Side-chain replacements in a nanobody directed at a DNA repair methyltransferase

The starting design is a 116-residue nanobody (VHH) modelled against a methylated-DNA--[protein]-cysteine S-methyltransferase from the Terrabacteria group. All structures and effects described here are computed predictions, plausible but not confirmed by measurement.

Target sequence: MPPTDERIRYATTRTTLGQLLVACSDAGICAVSLGNNDAELLAGLKSRFPRAQIEPANSAMEFPVEAIATIVEEPASARPDTLSLDMRGTPFQLSVWSALTEIEPGTTITYGELARRVGRPTAVRAVARACGANPVGVLVPCHRVIGADGSLTGYASGVERKAALLEREGVR

Starting binder sequence: QVQLQESGGGLVQPGGSLRLSCAASGDTSSIKRVGWYRQSPGKQRELVATINSFGIIMHVYSVKGRFTISRENAKNAWYLQMNSLKPEDTGVYYCHASLRGNRESWGQGTQVTVSS

A model of the two together, with the target as the first chain:
Amino acid sequence: MPPTDERIRYATTRTTLGQLLVACSDAGICAVSLGNNDAELLAGLKSRFPRAQIEPANSAMEFPVEAIATIVEEPASARPDTLSLDMRGTPFQLSVWSALTEIEPGTTITYGELARRVGRPTAVRAVARACGANPVGVLVPCHRVIGADGSLTGYASGVERKAALLEREGVR
Amino acid sequence: QVQLQESGGGLVQPGGSLRLSCAASGDTSSIKRVGWYRQSPGKQRELVATINSFGIIMHVYSVKGRFTISRENAKNAWYLQMNSLKPEDTGVYYCHASLRGNRESWGQGTQVTVSS
Repeated sequence: MPPTDERIRYATTRTTLGQLLVACSDAGICAVSLGNNDAELLAGLKSRFPRAQIEPANSAMEFPVEAIATIVEEPASARPDTLSLDMRGTPFQLSVWSALTEIEPGTTITYGELARRVGRPTAVRAVARACGANPVGVLVPCHRVIGADGSLTGYASGVERKAALLEREGVR
Repeated sequence: QVQLQESGGGLVQPGGSLRLSCAASGDTSSIKRVGWYRQSPGKQRELVATINSFGIIMHVYSVKGRFTISRENAKNAWYLQMNSLKPEDTGVYYCHASLRGNRESWGQGTQVTVSS
């Protein structure tokens, strides 16, 4: 497979919900993940962009990592500047992820309601898979989507982190 | 009720640029997200770019680096800057607003034609 010239830079910082990784391409933020340690997060990033040149940023302060960390820690009061996302996916995935951005902090919807909002009311499992494939956690708030019974399954960074984010948003 | 009016479409040669505008009127405080969609001849309407009320911007990959969505909150206006246009970008471009209460509004559309 031919190598790509694409360069993706990343930075990490610690939050009370674990390590936060933020990655950017030239077009914008392309990954946001919470996890246990930097090695785990970097492996996930490399798996997502296997053909990219992935490098640490020269300084964590040159990336929006602090603004995103603030959203993780204080989501009710966070007011980030305009952030451009470089989200890559099928047209269906992009429609789901775009609909996720409409879910306000402090609210939740079910996977069934999300399926209705994207015009595919019978595609609940496909919508759930698209949520799980979300590369830009926190900013694209897939943690705000829950099962019809209230269950918190299906969050890439773990159910405990999903519950904590919702609690910080005042859902509980 | 929210009304959307697009402008800025037209005929342009490949490699050219256009700037689309979407002006909103009515109950504009209910707008949660604005997007640009396009419908190419013989195809279904498809998402191009969105910006929500928190400033999160998304573009589909096929237009990445060429199209930029922006907004001017004071004027309730949204823009799509389209550069390096290709014939496959030809279509009718619609402004769409997602509103509180699972409501939505669509503009009438503006024609973009990329032809040599």

Numbering is sequential along each chain and follows no antibody scheme. The binder lays CDR2 alongside a target strand, with the backbones of Gly55 and Ile57 hydrogen-bonded to target Leu83 and, for Ile57, also Leu85. Binder Ile56 and Met58 cover the neighbouring hydrophobic surface. From CDR1, Arg33 reaches Ser98 and Glu102 on a target helix, while CDR3 makes polar contacts with target Glu102, Glu104, Glu113 and Arg117. Each variant is made from, and compared with, the best design so far, called the parent.

1. Carrying p.Asn52Ser, the binder is greatly improved in predicted binding relative to the parent. In CDR2, Asn52 hydrogen-bonds to the backbone of target Thr101, whereas serine simply rests against that residue. The hydrogen bond from binder Arg33 also moves to the backbone of target Ser98. The shorter side chain may let the loop settle better against the helix, outweighing the lost bond. The replacement is kept.

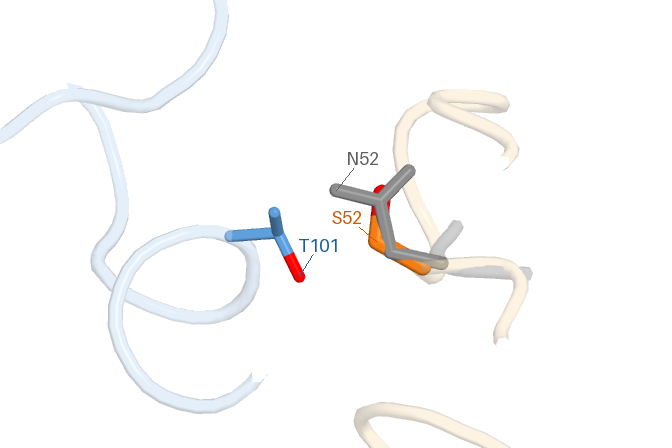
Binder p.Asn52Ser beside target Thr101, with the old side chain gray, the new one orange and target residues blue. In every panel, a dashed line is a polar contact in that particular model; the description keeps to bonds found in a majority of the models.

2. The p.Ile56Met variant is predicted to engage the target less strongly than the parent does. Ile56 in CDR2 lies against target Leu83 and Leu85; methionine keeps Leu85 and reaches Thr101 and Leu139, but leaves Leu83. Elsewhere, binder Lys32 gains a salt bridge to target Glu102, and binder Phe54 parts from target Pro105. Branched isoleucine probably fits the strand better than a longer, more flexible chain, and it stays.

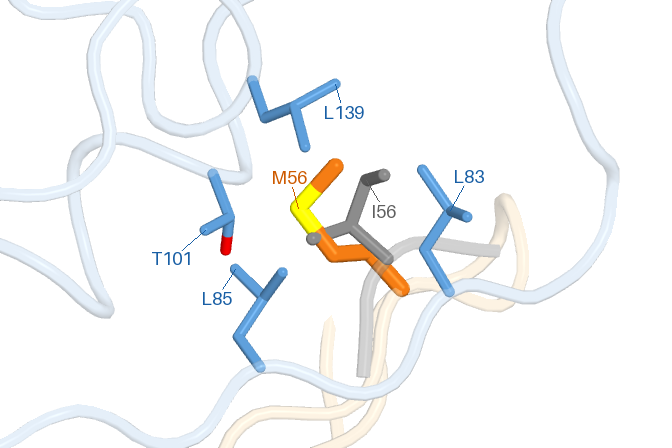
Binder p.Ile56Met among target Leu83, Leu85, Thr101 and Leu139.

3. In the model, p.Phe54Gly makes the nanobody bind the target better. The CDR2 phenylalanine leans on target loop residues Glu104 and Pro105, while glycine only grazes target Asp81. Binder Ile57 also loses its contact with target Ser84. These losses do not explain the gain, although glycine may allow the loop a more relaxed turn. This variant becomes the parent.

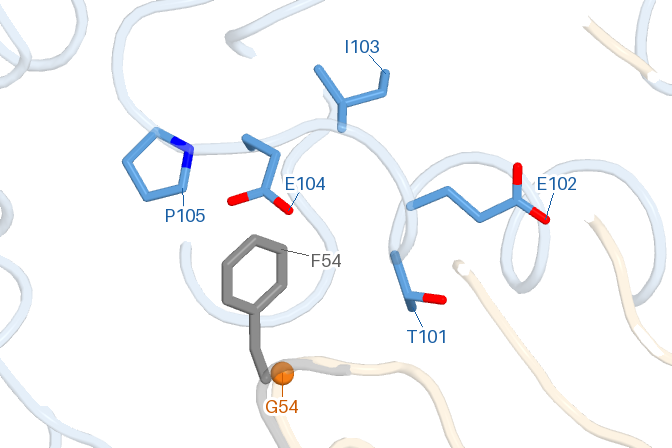
Binder p.Phe54Gly near target Thr101, Glu102, Ile103, Glu104 and Pro105.

4. Applied to the parent, p.Lys32Ser + p.Arg100Thr yields a much looser predicted binder. Lys32 in CDR1 lies against target Glu102 and forms a salt bridge with it, although it also sits near the like charge of target Arg117. Serine offers Glu102 only a hydrogen bond. At CDR3 position 100, neither residue makes a lasting target contact. Removing positive charge near an acidic patch is a plausible cause, but the two effects cannot be separated. Neither replacement is kept.

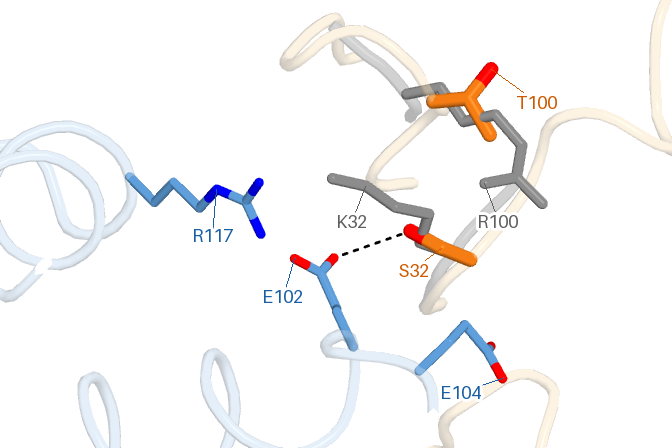
Binder p.Lys32Ser + p.Arg100Thr with target Glu102, Glu104 and Arg117.

5. The computed effect of p.Arg33Lys + p.Ile56Val is to weaken binding. Lysine preserves the CDR1 salt bridge to target Glu102 and hydrogen-bonds to target Ser98, but lacks arginine's packing on that serine and its bond to the backbone. In CDR2, valine retains target Leu85 while losing Leu83 and Thr101. Both conservative changes thin the interface, so either could be responsible. The parent stands.

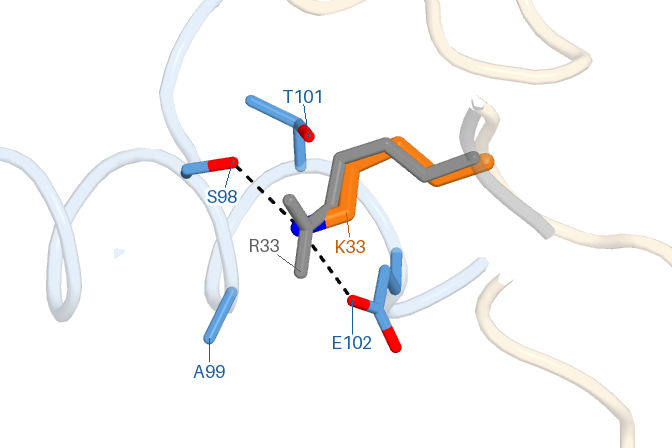
Binder p.Arg33Lys facing target Ser98, Ala99, Thr101 and Glu102.

6. Should p.Ser98Arg be adopted, the target is expected to be held more weakly. The binder's Ser98, in CDR3, hydrogen-bonds to target Glu102. Arginine instead lies against that glutamate and forms a salt bridge, while binder Lys32 gains one to target Glu104. Because Glu102 already pairs with binder Lys32 and Arg33 in the parent, another large cation may crowd the site and repay little of its desolvation cost. Serine is retained.

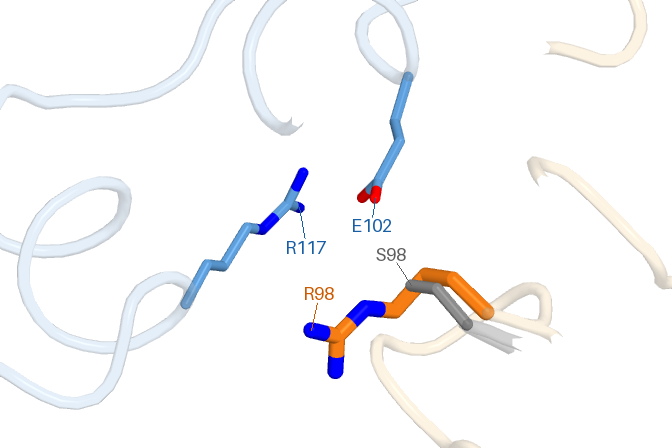
Binder p.Ser98Arg with target Glu102 and Arg117.

7. With p.Arg33Tyr + p.Thr50Tyr, the binder is severely impaired in predicted binding. In the parent, Arg33 grips target Ser98 and Glu102, and Thr50 in CDR2 scarcely reaches target Ser98. The variant cannot be placed reliably on the target, so its contacts are unknown. Loss of the salt bridge and the added bulk of two aromatic rings are both possible causes. The pair is discarded.

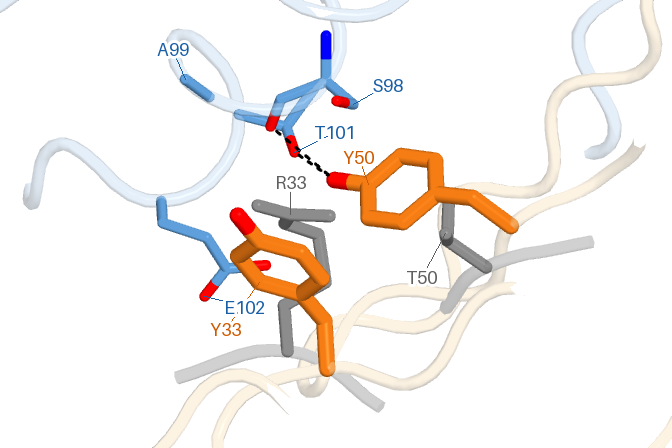
Binder p.Arg33Tyr + p.Thr50Tyr with target Ser98, Ala99, Thr101 and Glu102.

8. The p.Ser52Lys variant engages the target far less strongly than the parent in the model. Lysine still touches target Thr101 and adds a salt bridge to target Glu104. However, binder Arg33 shifts its hydrogen bond off the backbone of target Ser98, and binder Lys32 and Ile56 lose their packing against target Glu102 and Thr101, respectively. The long side chain appears to disturb its neighbours more than the new charge pair can repay. Ser52 remains.

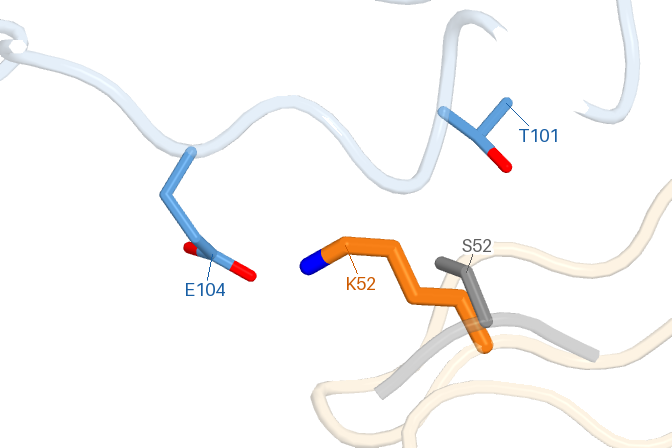
Binder p.Ser52Lys beside target Thr101 and Glu104.

9. According to the prediction, p.Arg33His makes the nanobody bind much worse. Histidine keeps the hydrogen bond to the backbone of target Ser98, adds one to Thr101 and still touches Glu102, but the salt bridge is gone. Binder Ser52 and Ile56 also lose contact with target Thr101, and binder Lys32 no longer packs against Glu102. Shorter and mostly uncharged, histidine probably cannot anchor the helix as arginine does. The parent is unchanged.

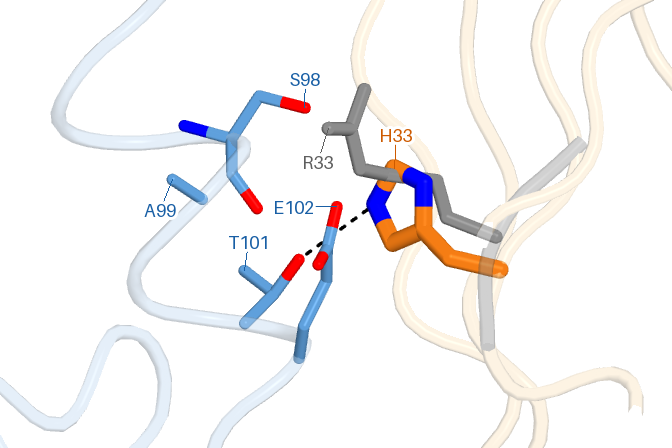
Binder p.Arg33His facing target Ser98, Ala99, Thr101 and Glu102.

10. Introducing p.Gly55Leu yields a looser binder in the model. Leucine preserves glycine's backbone hydrogen bond to target Leu83 and adds contact with Thr82. Binder His59 gains backbone bonds to target Leu85 and Met87, while framework Lys64 of the binder leaves target Ala27. The contacts alone do not account for the decline; the CDR2 turn may need a backbone conformation that glycine adopts most easily. Leucine is not carried forward.

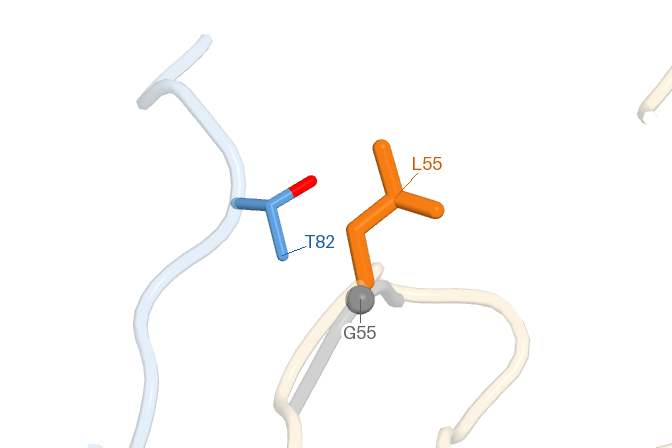
Binder p.Gly55Leu beside target Thr82.

11. What p.Ser52Pro + p.Gly55Phe does to predicted binding is weaken it sharply. Proline touches target Thr101 as serine does, and phenylalanine keeps the backbone bond at position 55 while reaching target Ile71, Pro80 and Leu83. Binder Ile56, however, exchanges target Leu83 and Thr101 for Leu139. Both replacements restrict the backbone and may distort CDR2, though their shares of the loss are unknown. Neither is adopted.

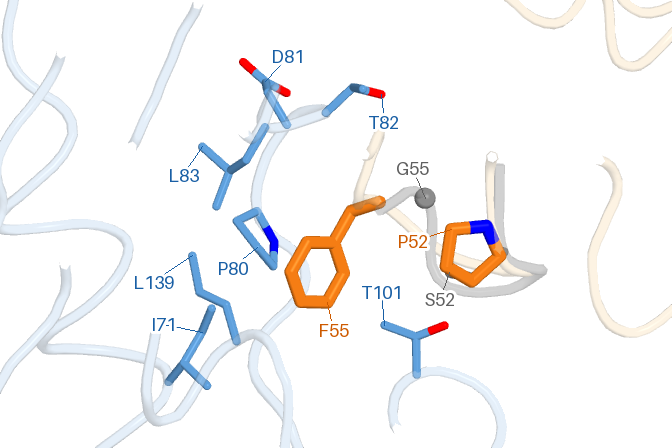
Binder p.Ser52Pro + p.Gly55Phe among target residues including Ile71, Pro80, Leu83, Thr101 and Leu139.

12. If p.Ile57Leu is adopted, the target is predicted to be held more weakly. Leucine maintains the backbone bonds to target Leu83 and Leu85 and the contact with Thr82, and it also touches Ser84. No lost contact explains the result. Isoleucine's β-branched side chain favors an extended backbone, which may help this part of CDR2 pair with the target strand. Ile57 is kept.

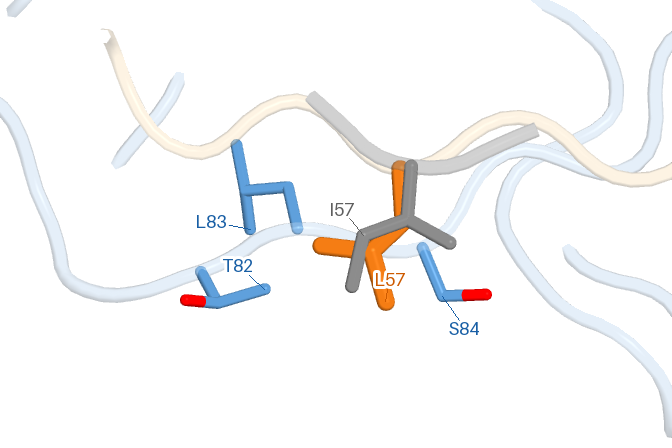
Binder p.Ile57Leu along target Thr82, Leu83 and Ser84.

13. Carrying p.Gly55Val, the binder is greatly impaired in modelled binding. The backbone bond to target Leu83 survives, but valine adds no contact of its own. Elsewhere, framework Tyr61 of the binder comes to rest on target Arg88. A β-branched residue is poorly suited to the turn conformations open to glycine, so backbone strain is a reasonable inference. The parent is retained.

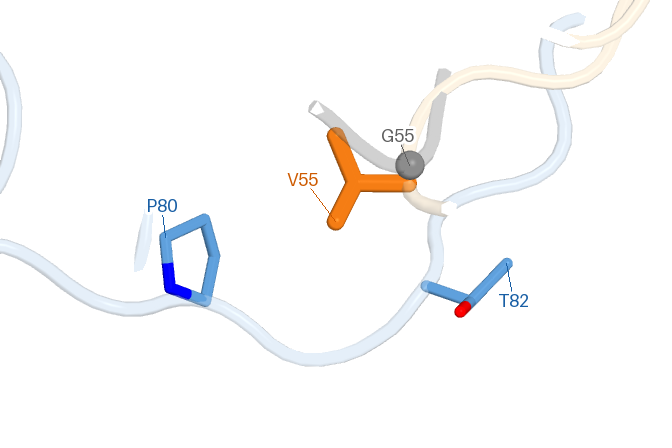
Binder p.Gly55Val near target Pro80 and Thr82.

14. The p.Ser52His variant is expected to engage the target far less strongly than the parent does. Serine sits against target Thr101, whereas the histidine variant has no dependable bound arrangement from which to read contacts. Taken with the results for asparagine and lysine, this suggests that there is little room between this CDR2 position and the target helix. Serine stays.

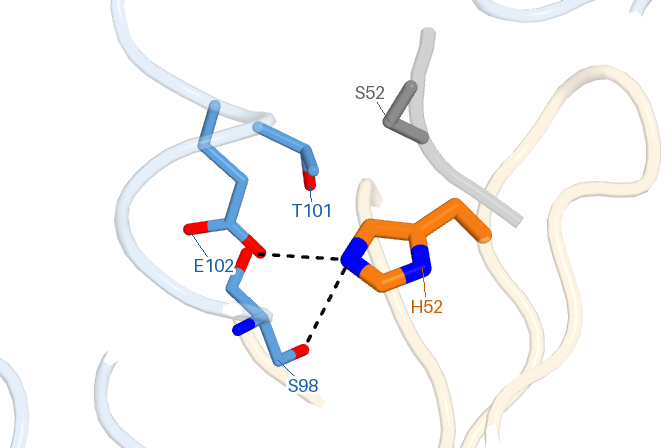
Binder p.Ser52His with target Ser98, Thr101 and Glu102.

15. In the model, p.Ser53Asn + p.Met58Ile makes the nanobody bind better. At CDR2 position 53, serine and asparagine alike only brush target Glu104. Ile58 keeps methionine's contacts with target Leu85, Met87 and Ser98 but gives up Trp97, and binder Tyr61 gains contact with target Arg88. A more rigid, strand-favoring side chain may suit this hydrophobic patch, but neither replacement is tested alone, so the gain belongs to the pair. Both pass into the parent.

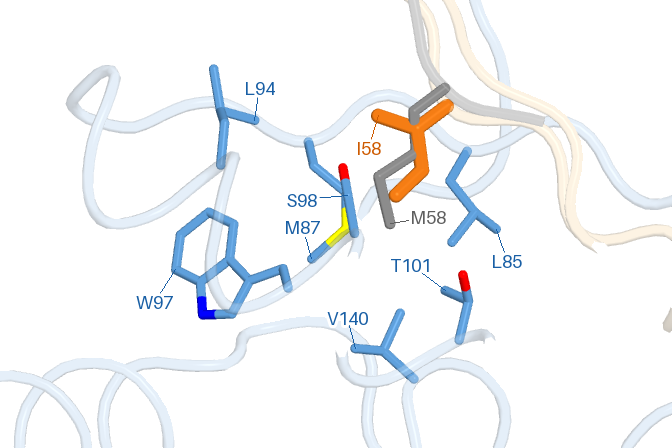
Binder p.Met58Ile among target residues including Leu85, Met87, Trp97 and Ser98.

16. Applied to this parent, p.Gly55Tyr yields a much looser predicted binder. Tyrosine retains glycine's backbone bond to target Leu83 and adds contact with target Pro80. As with the other side chains tried here, the cost probably lies in the shape of the CDR2 turn, and the extra contact does not offset it. The replacement is rejected.

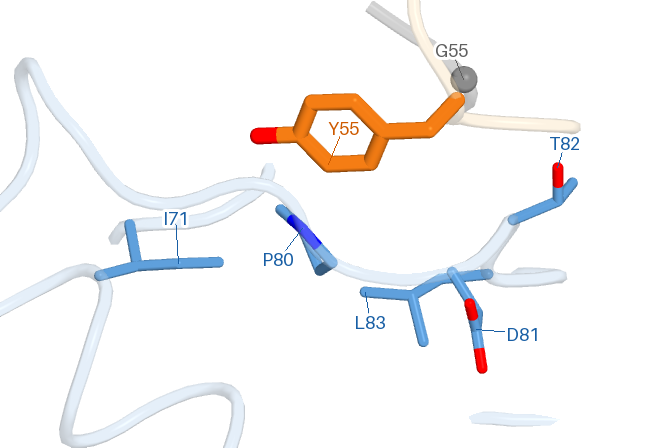
Binder p.Gly55Tyr near target Ile71, Pro80, Asp81, Thr82 and Leu83.

The best design overall is variant 15, which carries p.Asn52Ser + p.Ser53Asn + p.Phe54Gly + p.Met58Ile, all in CDR2. It is predicted to bind far better than the starting design, and its interface is modelled with confidence.

Final binder sequence: QVQLQESGGGLVQPGGSLRLSCAASGDTSSIKRVGWYRQSPGKQRELVATISNGGIIIHVYSVKGRFTISRENAKNAWYLQMNSLKPEDTGVYYCHASLRGNRESWGQGTQVTVSS

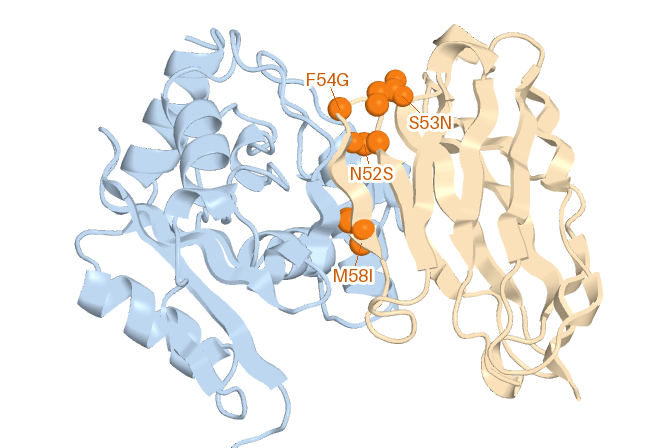
The final complex, with the target pale blue, the binder pale orange and side chains that differ from the start as orange spheres.

The predictions favor a binder that pairs its CDR2 backbone with target Leu83 and Leu85 and covers the adjacent surface with branched hydrophobic side chains. Isoleucine is preferred to methionine at binder position 56 and to leucine at 57, and it serves well at 58 in company with Asn53. The preceding turn does best with small residues at three positions: serine at 52, against target Thr101, and glycine at 54 and 55.

On the target helix, the predictions favor binder Arg33, which joins a salt bridge to Glu102 with a hydrogen bond to the backbone of target Ser98. Binder Lys32 and the binder's own small, polar Ser98 complete the setting around that glutamate. The changes to avoid, on this evidence, are bulk at position 52, a side chain at 55, replacement of Arg33 and a further arginine at 98. Added contacts and salt bridges often accompany weaker predicted binding here, so the fit of CDR2 against the target appears to matter more than enlarging the interface.